Substitutions in a minibinder against an MpsC domain protein

Our target was the Na+-translocating membrane potential-generating system MpsC domain-containing protein from Bacillota.

Target sequence: MANLTAGEWKQDILRIYNAINKQIFNVGVKQQKVDFVGNKIVIISLNGRVPVLKLLDEAYPQSTRQLDYLLFQVFKREIKAALERQFQLNIVAILKDYDAETEFSGTIVVLDRDVEDYLKELSELR

Starting binder: MKTVREQIKELGFKILPKPFFNSDGSEMVPVKAADASDDDASYVNVNDPTITDEQLLSLIAMRLR

Computed backbone of the complex, before any changes:
């Protein structure tokens, strides 16, 4: 029985993130990092722009911004359900935004307790 | 001819030994600054067909923090 390390848990979180991101957007992730900051899981990711949205960004930026917002609501709902189910987390809020010009995506998962407390509990269950 | 992994190391980064794979088969390789904690690694998609090796190295040099 091996303890779950922070690095191993970050990989599991990213595997879930990437699966949901692929399902919703069908584009790849180029580079990403997870940080644990108190009771927050912070995910910065360089996500490819959806090609059809990229085509529309110049001519119809207001429309693509609205579509991004709707897609973020779907993404937040899906990742909350997956993380809570897989890791028995209690998630208070998820914040998500995306900058199409730089392809930076930010996601902050706010928990009801410190991330390190959850890590200890997950490690004990392994 | 140098591989992209050799070029990553020449830029002063370390590649950690445990990558993970996404469900679509893409490989996410952990890369960190040589003096950083292993827990501070960022993950780089080394098989992304939409970027060149030069673009990949540029993304790594930018370093997510």
């Amino acid at each position: 029985m091996a303890n779950l390390t922070a690095g191993e848990w970050k990989q599991d979180i990213l595997r879930i993130y990437n699966a949901i991101n692929k399902q919703i957007f069908n584009v790849g992730v180029k580079q990403q990092k997870v940080d644990f900051v108190g009771n927050k899981i912070v995910i910065i990711s360089l996500n490819g722009r959806v090609p059809v949205l990229k085509l529309l960004d110049e001519a119809y930026p207001q429309s693509t911004r609205q579509l991004d917002y709707l897609l973020f609501q779907v993404f937040k709902r899906e990742i909350k359900a997956a993380l809570e189910r897989q890791f028995q987390l209690n998630i208070v809020a998820i914040l998500k935004d995306y900058d199409a010009e730089t392809e930076f995506s930010g996601t902050i998962v706010v928990l009801d307790r410190d991330v390190e407390d959850y890590l200890k509990e997950l490690s004990e269950l392994r | 001819m140098k591989t992209v992994r050799e070029q990553i190391k020449e830029l002063g980064f370390k590649i950690l030994p445990k990558p993970f794979f996404n469900s679509d088969g893409s490989e996410m390789v952990p890369v960190k600054a040589a003096d950083a904690s292993d827990d501070d690694a960022s993950y780089v998609n080394v098989n992304d067909p939409t970027i060149t090796d030069e673009q990949l190295l540029s993304l790594i040099a930018m370093r997510l923090r």

Every structure and binding outcome I describe was computed, not measured.

We began with I60V, in the binder's second helix, where Ile60 grazed the target's Gln31. This mutant was predicted to bind as effectively as the starting design, which remained our reference. Val60 made no lasting contact, so the missing methyl group probably mattered little.

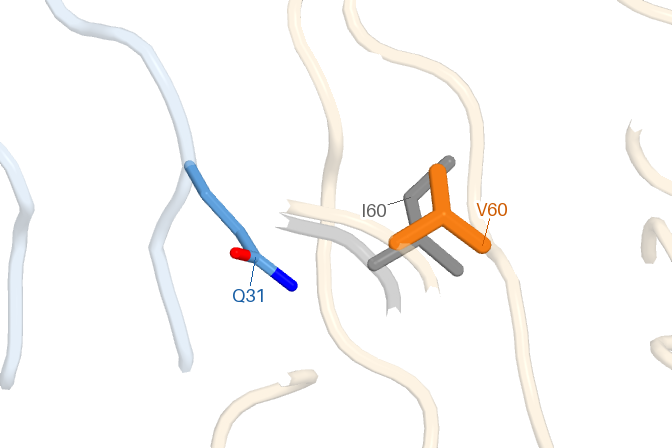
I60V beside target Gln31, with the old side chain gray, the new one orange and the target residue blue. Each close-up shows one of several predicted models, with close polar atoms joined by dashes; only those that persist from model to model count as bonds in the text.

N47D/I51V changed two loop residues: Asn47 had no stable partner, and Ile51 rested against target Lys30. The pair was predicted to be neutral for binding. Asp47 stayed unengaged, and the smaller Val51 still reached Lys30.

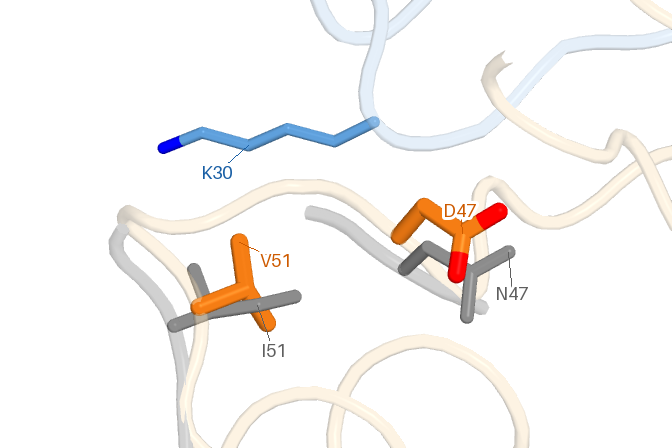
I51V and N47D with target Lys30.

In F20V/S42A/L59R, strand residue Phe20 had lain against the target's helical Gln11, Leu14 and Arg15. Ser42 had hydrogen-bonded to target Gln31, and Leu59 had touched target Lys30. The short version: likely worse binding. Val20 kept the same partners, Ala42 lost the hydrogen bond, and Arg59 moved to target Leu46. Thinner packing or the missing hydroxyl could have been responsible.

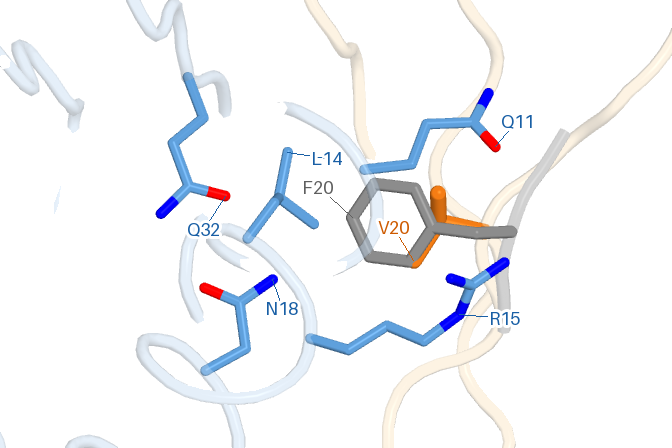
F20V with target Gln11, Leu14, Arg15, Asn18 and Gln32.

Q7R/N47D/S58I altered both helices and a loop, at sites without steady target contact. In a word, the prediction was better, and this became the reference. Ile58 now met target Phe104, while binder Gln55 engaged target Leu46 and Glu103. Covering an aromatic ring with a hydrophobic side chain plausibly helped, though S58I was never tested alone.

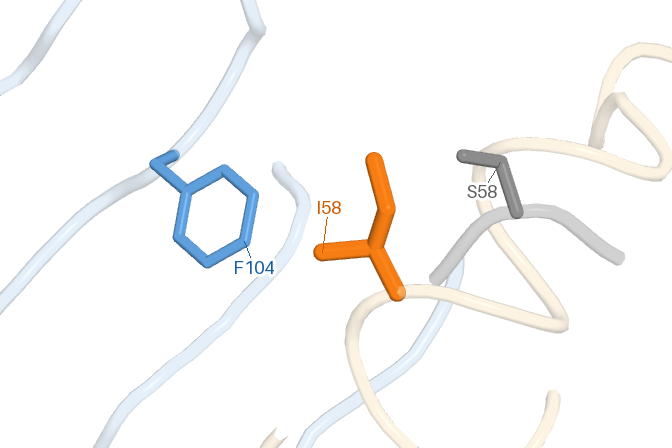
S58I with target Phe104, the old binder laid onto the new pose.

D40F replaced a loop aspartate that only brushed target Lys33. In the model, the complex formed about as readily as with the reference. Phe40 merely brushed that lysine too, apparently finding nowhere to bury its ring.

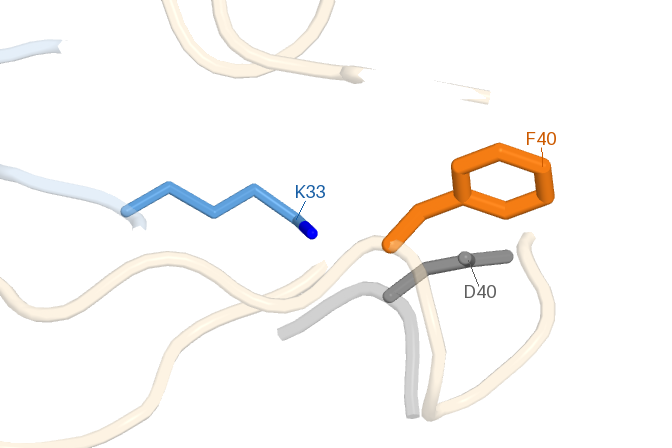
D40F with target Lys33.

K18Q changed a loop lysine linked to target Gln11 by a backbone hydrogen bond. Computationally, the mutant bound comparably to the reference. Gln18 kept the bond, which presumably had no need of a lysine side chain.

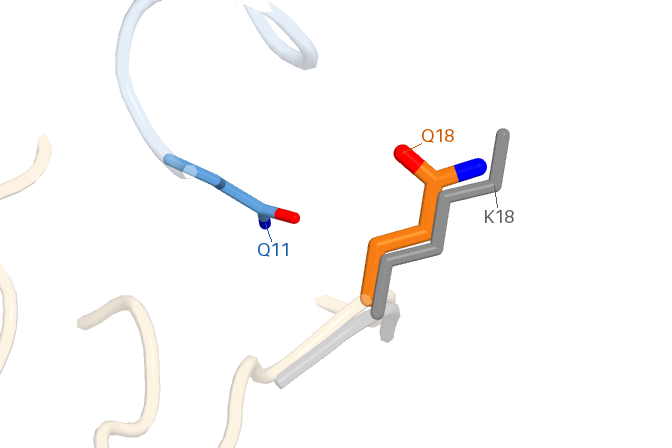
K18Q with target Gln11.

Next came N45I/I58K/L59Q. Strand residue Asn45 had hydrogen-bonded to the backbones of target Val29 and Lys30, while Ile58 and Leu59 touched target Phe104 and Gln31, respectively. The mutant was modelled as an equally effective binder. Ile45 lost the Val29 bond but kept the backbone pairing. Lys58 still met Phe104, reached target Leu46 and bonded to the backbone of target Thr102, so gains may have offset losses.

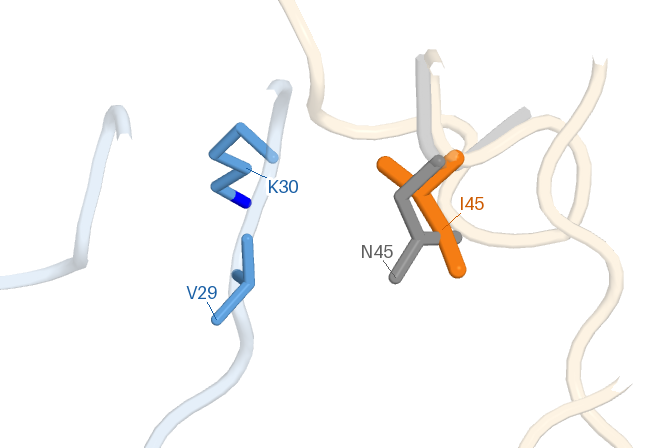
N45I with target Val29 and Lys30.

P19H/F20W/Y43S involved residues facing the target helix. Pro19 had skimmed its Gln11, while Phe20 and Tyr43 both covered Gln11 and Leu14, the tyrosine also hydrogen-bonding to Gln11. The combination was predicted to be severely detrimental. The mutant could not be placed reliably, so I have no new contacts to offer. Enlarging one ring while removing the other may have spoiled the fit.

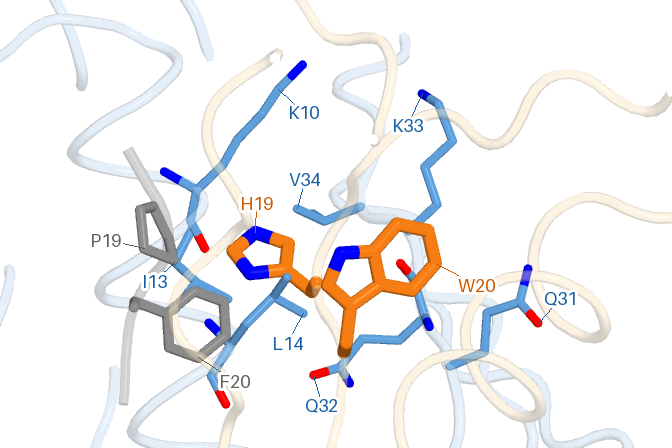
F20W and P19H laid onto the earlier design's pose, with target Lys10, Ile13, Leu14 and Gln31 through Val34.

Before K18R/P19K/L56R, Lys18 had its backbone bond to target Gln11, Pro19 lay at that residue's edge, and helical Leu56 hardly reached target Gln31. In short: likely much worse binding. Yet Arg18 gained a salt bridge to target Glu8, and the other two stayed marginal, so the contacts don't explain it. Losing a rigid proline or a hydrophobic leucine might have unsettled the binder's fold.

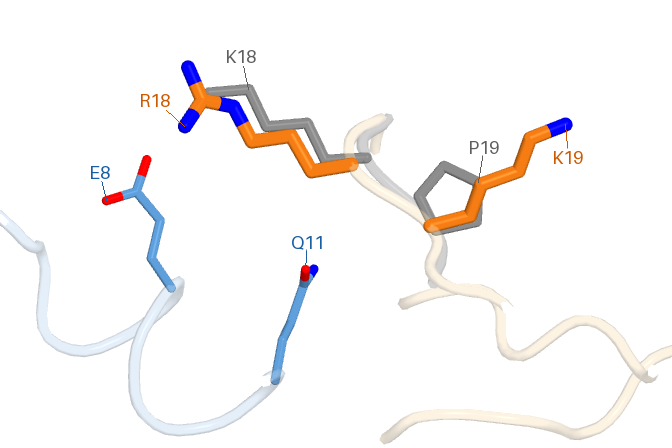
K18R and P19K with target Glu8 and Gln11.

F20T/D40Q replaced the ring on the target helix and the aspartate near target Lys33. I'd sum up the prediction as far worse. Thr20 hydrogen-bonded to target Arg15 but lost target Leu14, and Gln40 gained a backbone bond to Lys33. Binder Asp24 also lost its salt bridge to target Lys22. The new polar contacts apparently could not replace aromatic packing.

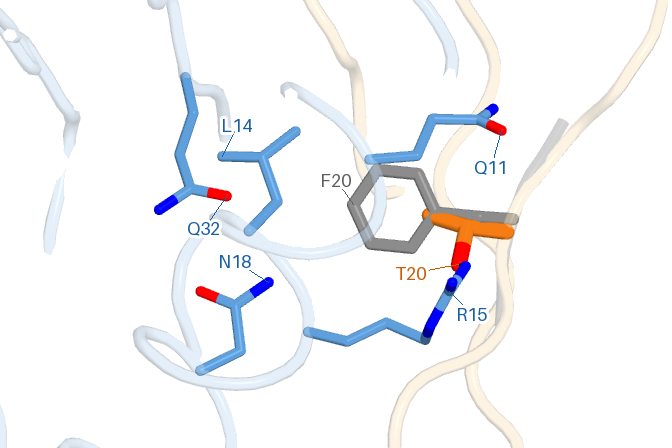
F20T with target Gln11, Leu14, Arg15, Asn18 and Gln32.

E10A changed a first-helix glutamate that had no persistent target contact. The complex was predicted to form more readily, making this the new reference. Ala10 made no steady contact either, but binder Asp40 and Ser42 gained hydrogen bonds to target Lys33 and Gln31, respectively. The effect was presumably indirect, perhaps through alanine's preference for helices.

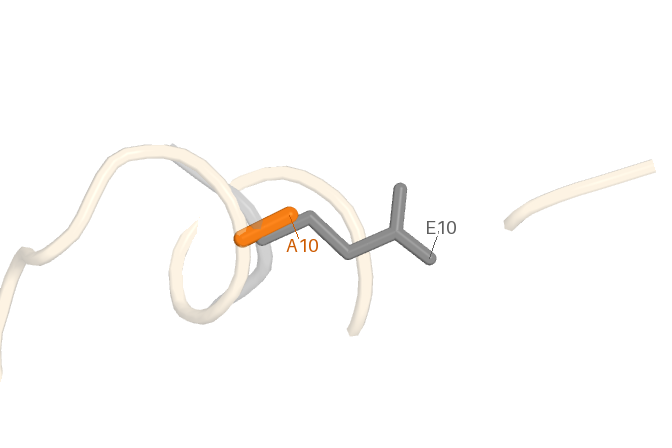
E10A, with no target residue close enough to be drawn.

For D40N/L64F, Asp40 had that backbone bond, and loop residue Leu64 nestled among the target's strand residues Lys33, Val34, Asp35, Val42 and Ile44. Computationally, the mutant bound less favorably than the reference. Asn40 kept the bond, but Phe64 lost both valines, suggesting that a flat ring fitted this site less well than a branched chain.

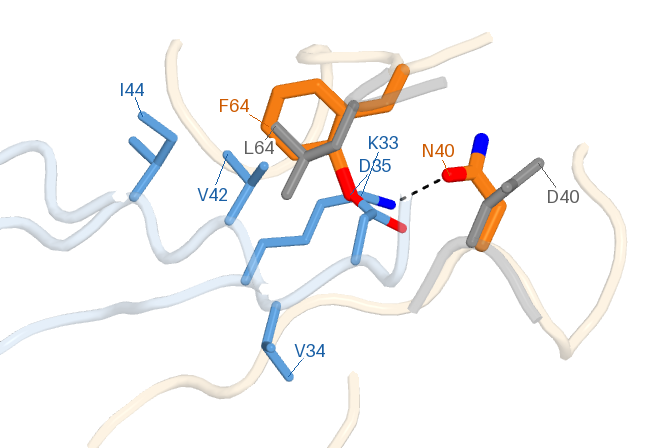
L64F and D40N with target Lys33, Val34, Asp35, Val42 and Ile44.

F20L/Y43F/I51L changed both aromatics on the target helix, plus Ile51, then touching target Lys30 and Gln31. This mutant was predicted to be a much weaker binder. Leu20 lost target Arg15, Phe43 lost the hydrogen bond to target Gln11, and Leu51 lost Gln31. Each substitution looked conservative, but the losses may have added up.

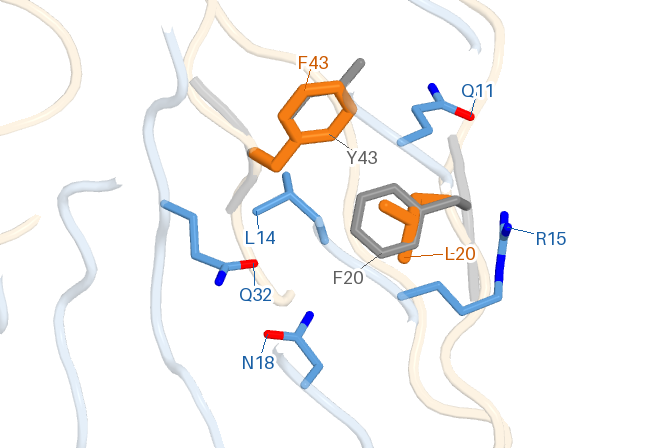
Y43F and F20L with target Gln11, Leu14, Arg15, Asn18 and Gln32.

I51V/L57K shortened that same isoleucine and replaced a second-helix leucine with no regular target partner. The pair was predicted to be beneficial and became the reference. Val51 retained only target Lys30 and Lys57 found no partner, leaving the gain unexplained by contacts. I51V had earlier been part of a neutral mutant, which hints at a role for Lys57, but the background differed.

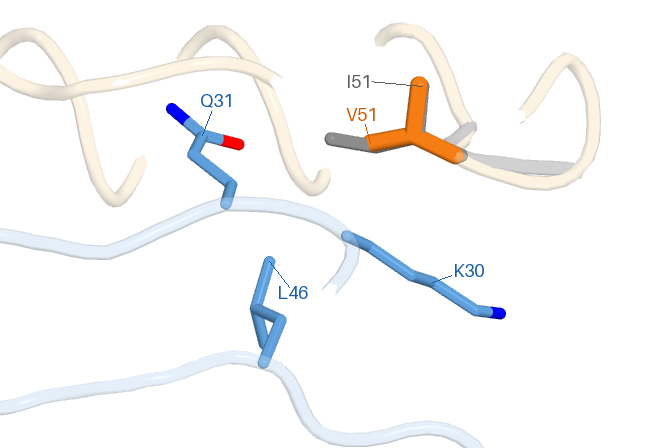
I51V with target Lys30, Gln31 and Leu46.

In F20Y/D39W/N45W, Phe20 had covered the target helix, loop residue Asp39 had grazed target Lys10, and Asn45 had bonded to target Val29 and Lys30. Briefly: likely far worse binding. Trp39 gained target Ala6 and Phe36, but Tyr20 retained only target Arg15 and Trp45 lost the Val29 bond. Binder Tyr43 also lost its bond to target Gln11. The added bulk may have displaced the original aromatic pair.

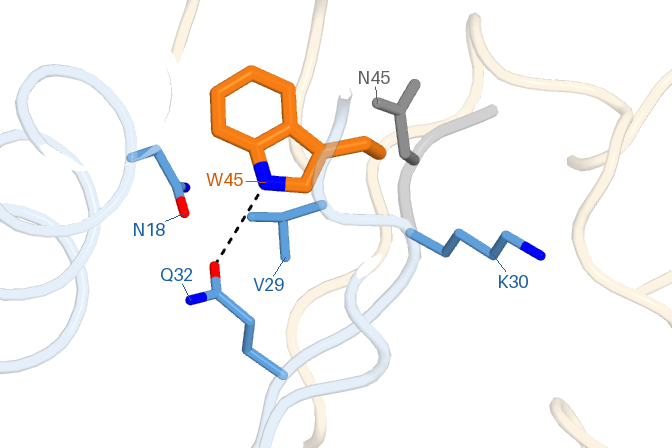
N45W with target Asn18, Val29, Lys30 and Gln32.

T50S/L64I changed a loop threonine hydrogen-bonded to target Lys30 and the leucine lying on the target strands. My word for this prediction would be neutral, and the reference stood. Ser50 kept the bond and Ile64 kept all of leucine's partners, probably because the hydroxyl and the branched hydrocarbon were preserved.

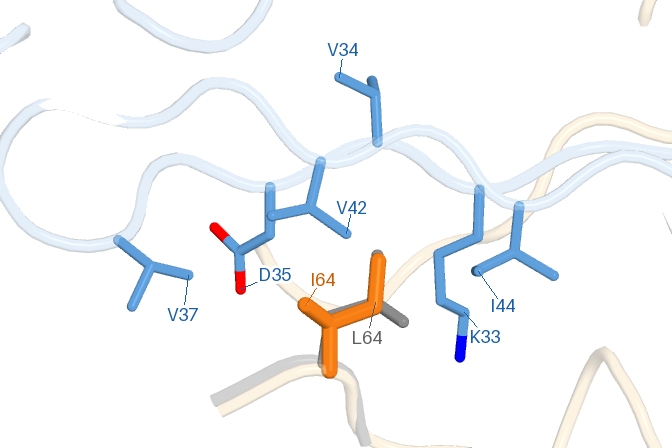
L64I with target Lys33, Val34, Asp35, Val37, Val42 and Ile44.

The best design therefore carried Q7R/E10A/N47D/I51V/L57K/S58I, and was predicted to bind far better than the start, with a confidently modelled interface.

Final binder: MKTVRERIKALGFKILPKPFFNSDGSEMVPVKAADASDDDASYVNVDDPTVTDEQLKILIAMRLR

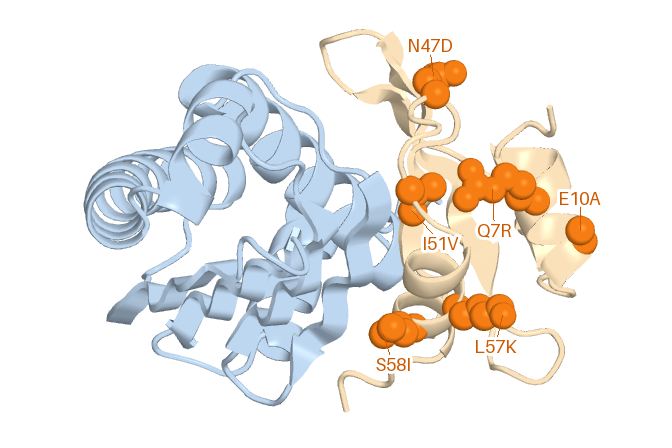
The whole final complex, target pale blue and binder pale orange, with side chains that differ from the start as orange spheres.

So what does this target want? The predictions favored binder Phe20 and Tyr43 against the target helix around Gln11 and Leu14, with the tyrosine's hydrogen bond intact. Every mutant that replaced Phe20 fared worse, although each carried other substitutions too. Alongside, binder Tyr43 and Asn45 paired their backbones with target Gln32 and Lys30, supported by hydroxyls at binder positions 42 and 50. Further across the target's sheet, the favored designs had leucine or isoleucine at binder position 64, and a side chain at 58 with enough hydrocarbon to reach target Phe104.

Away from the contacts, the predictions favored alanine at binder position 10 and possibly lysine at 57. They argued against combinations that resized the aromatic pair, put a ring at 64, or placed positive charges at 19 and 56.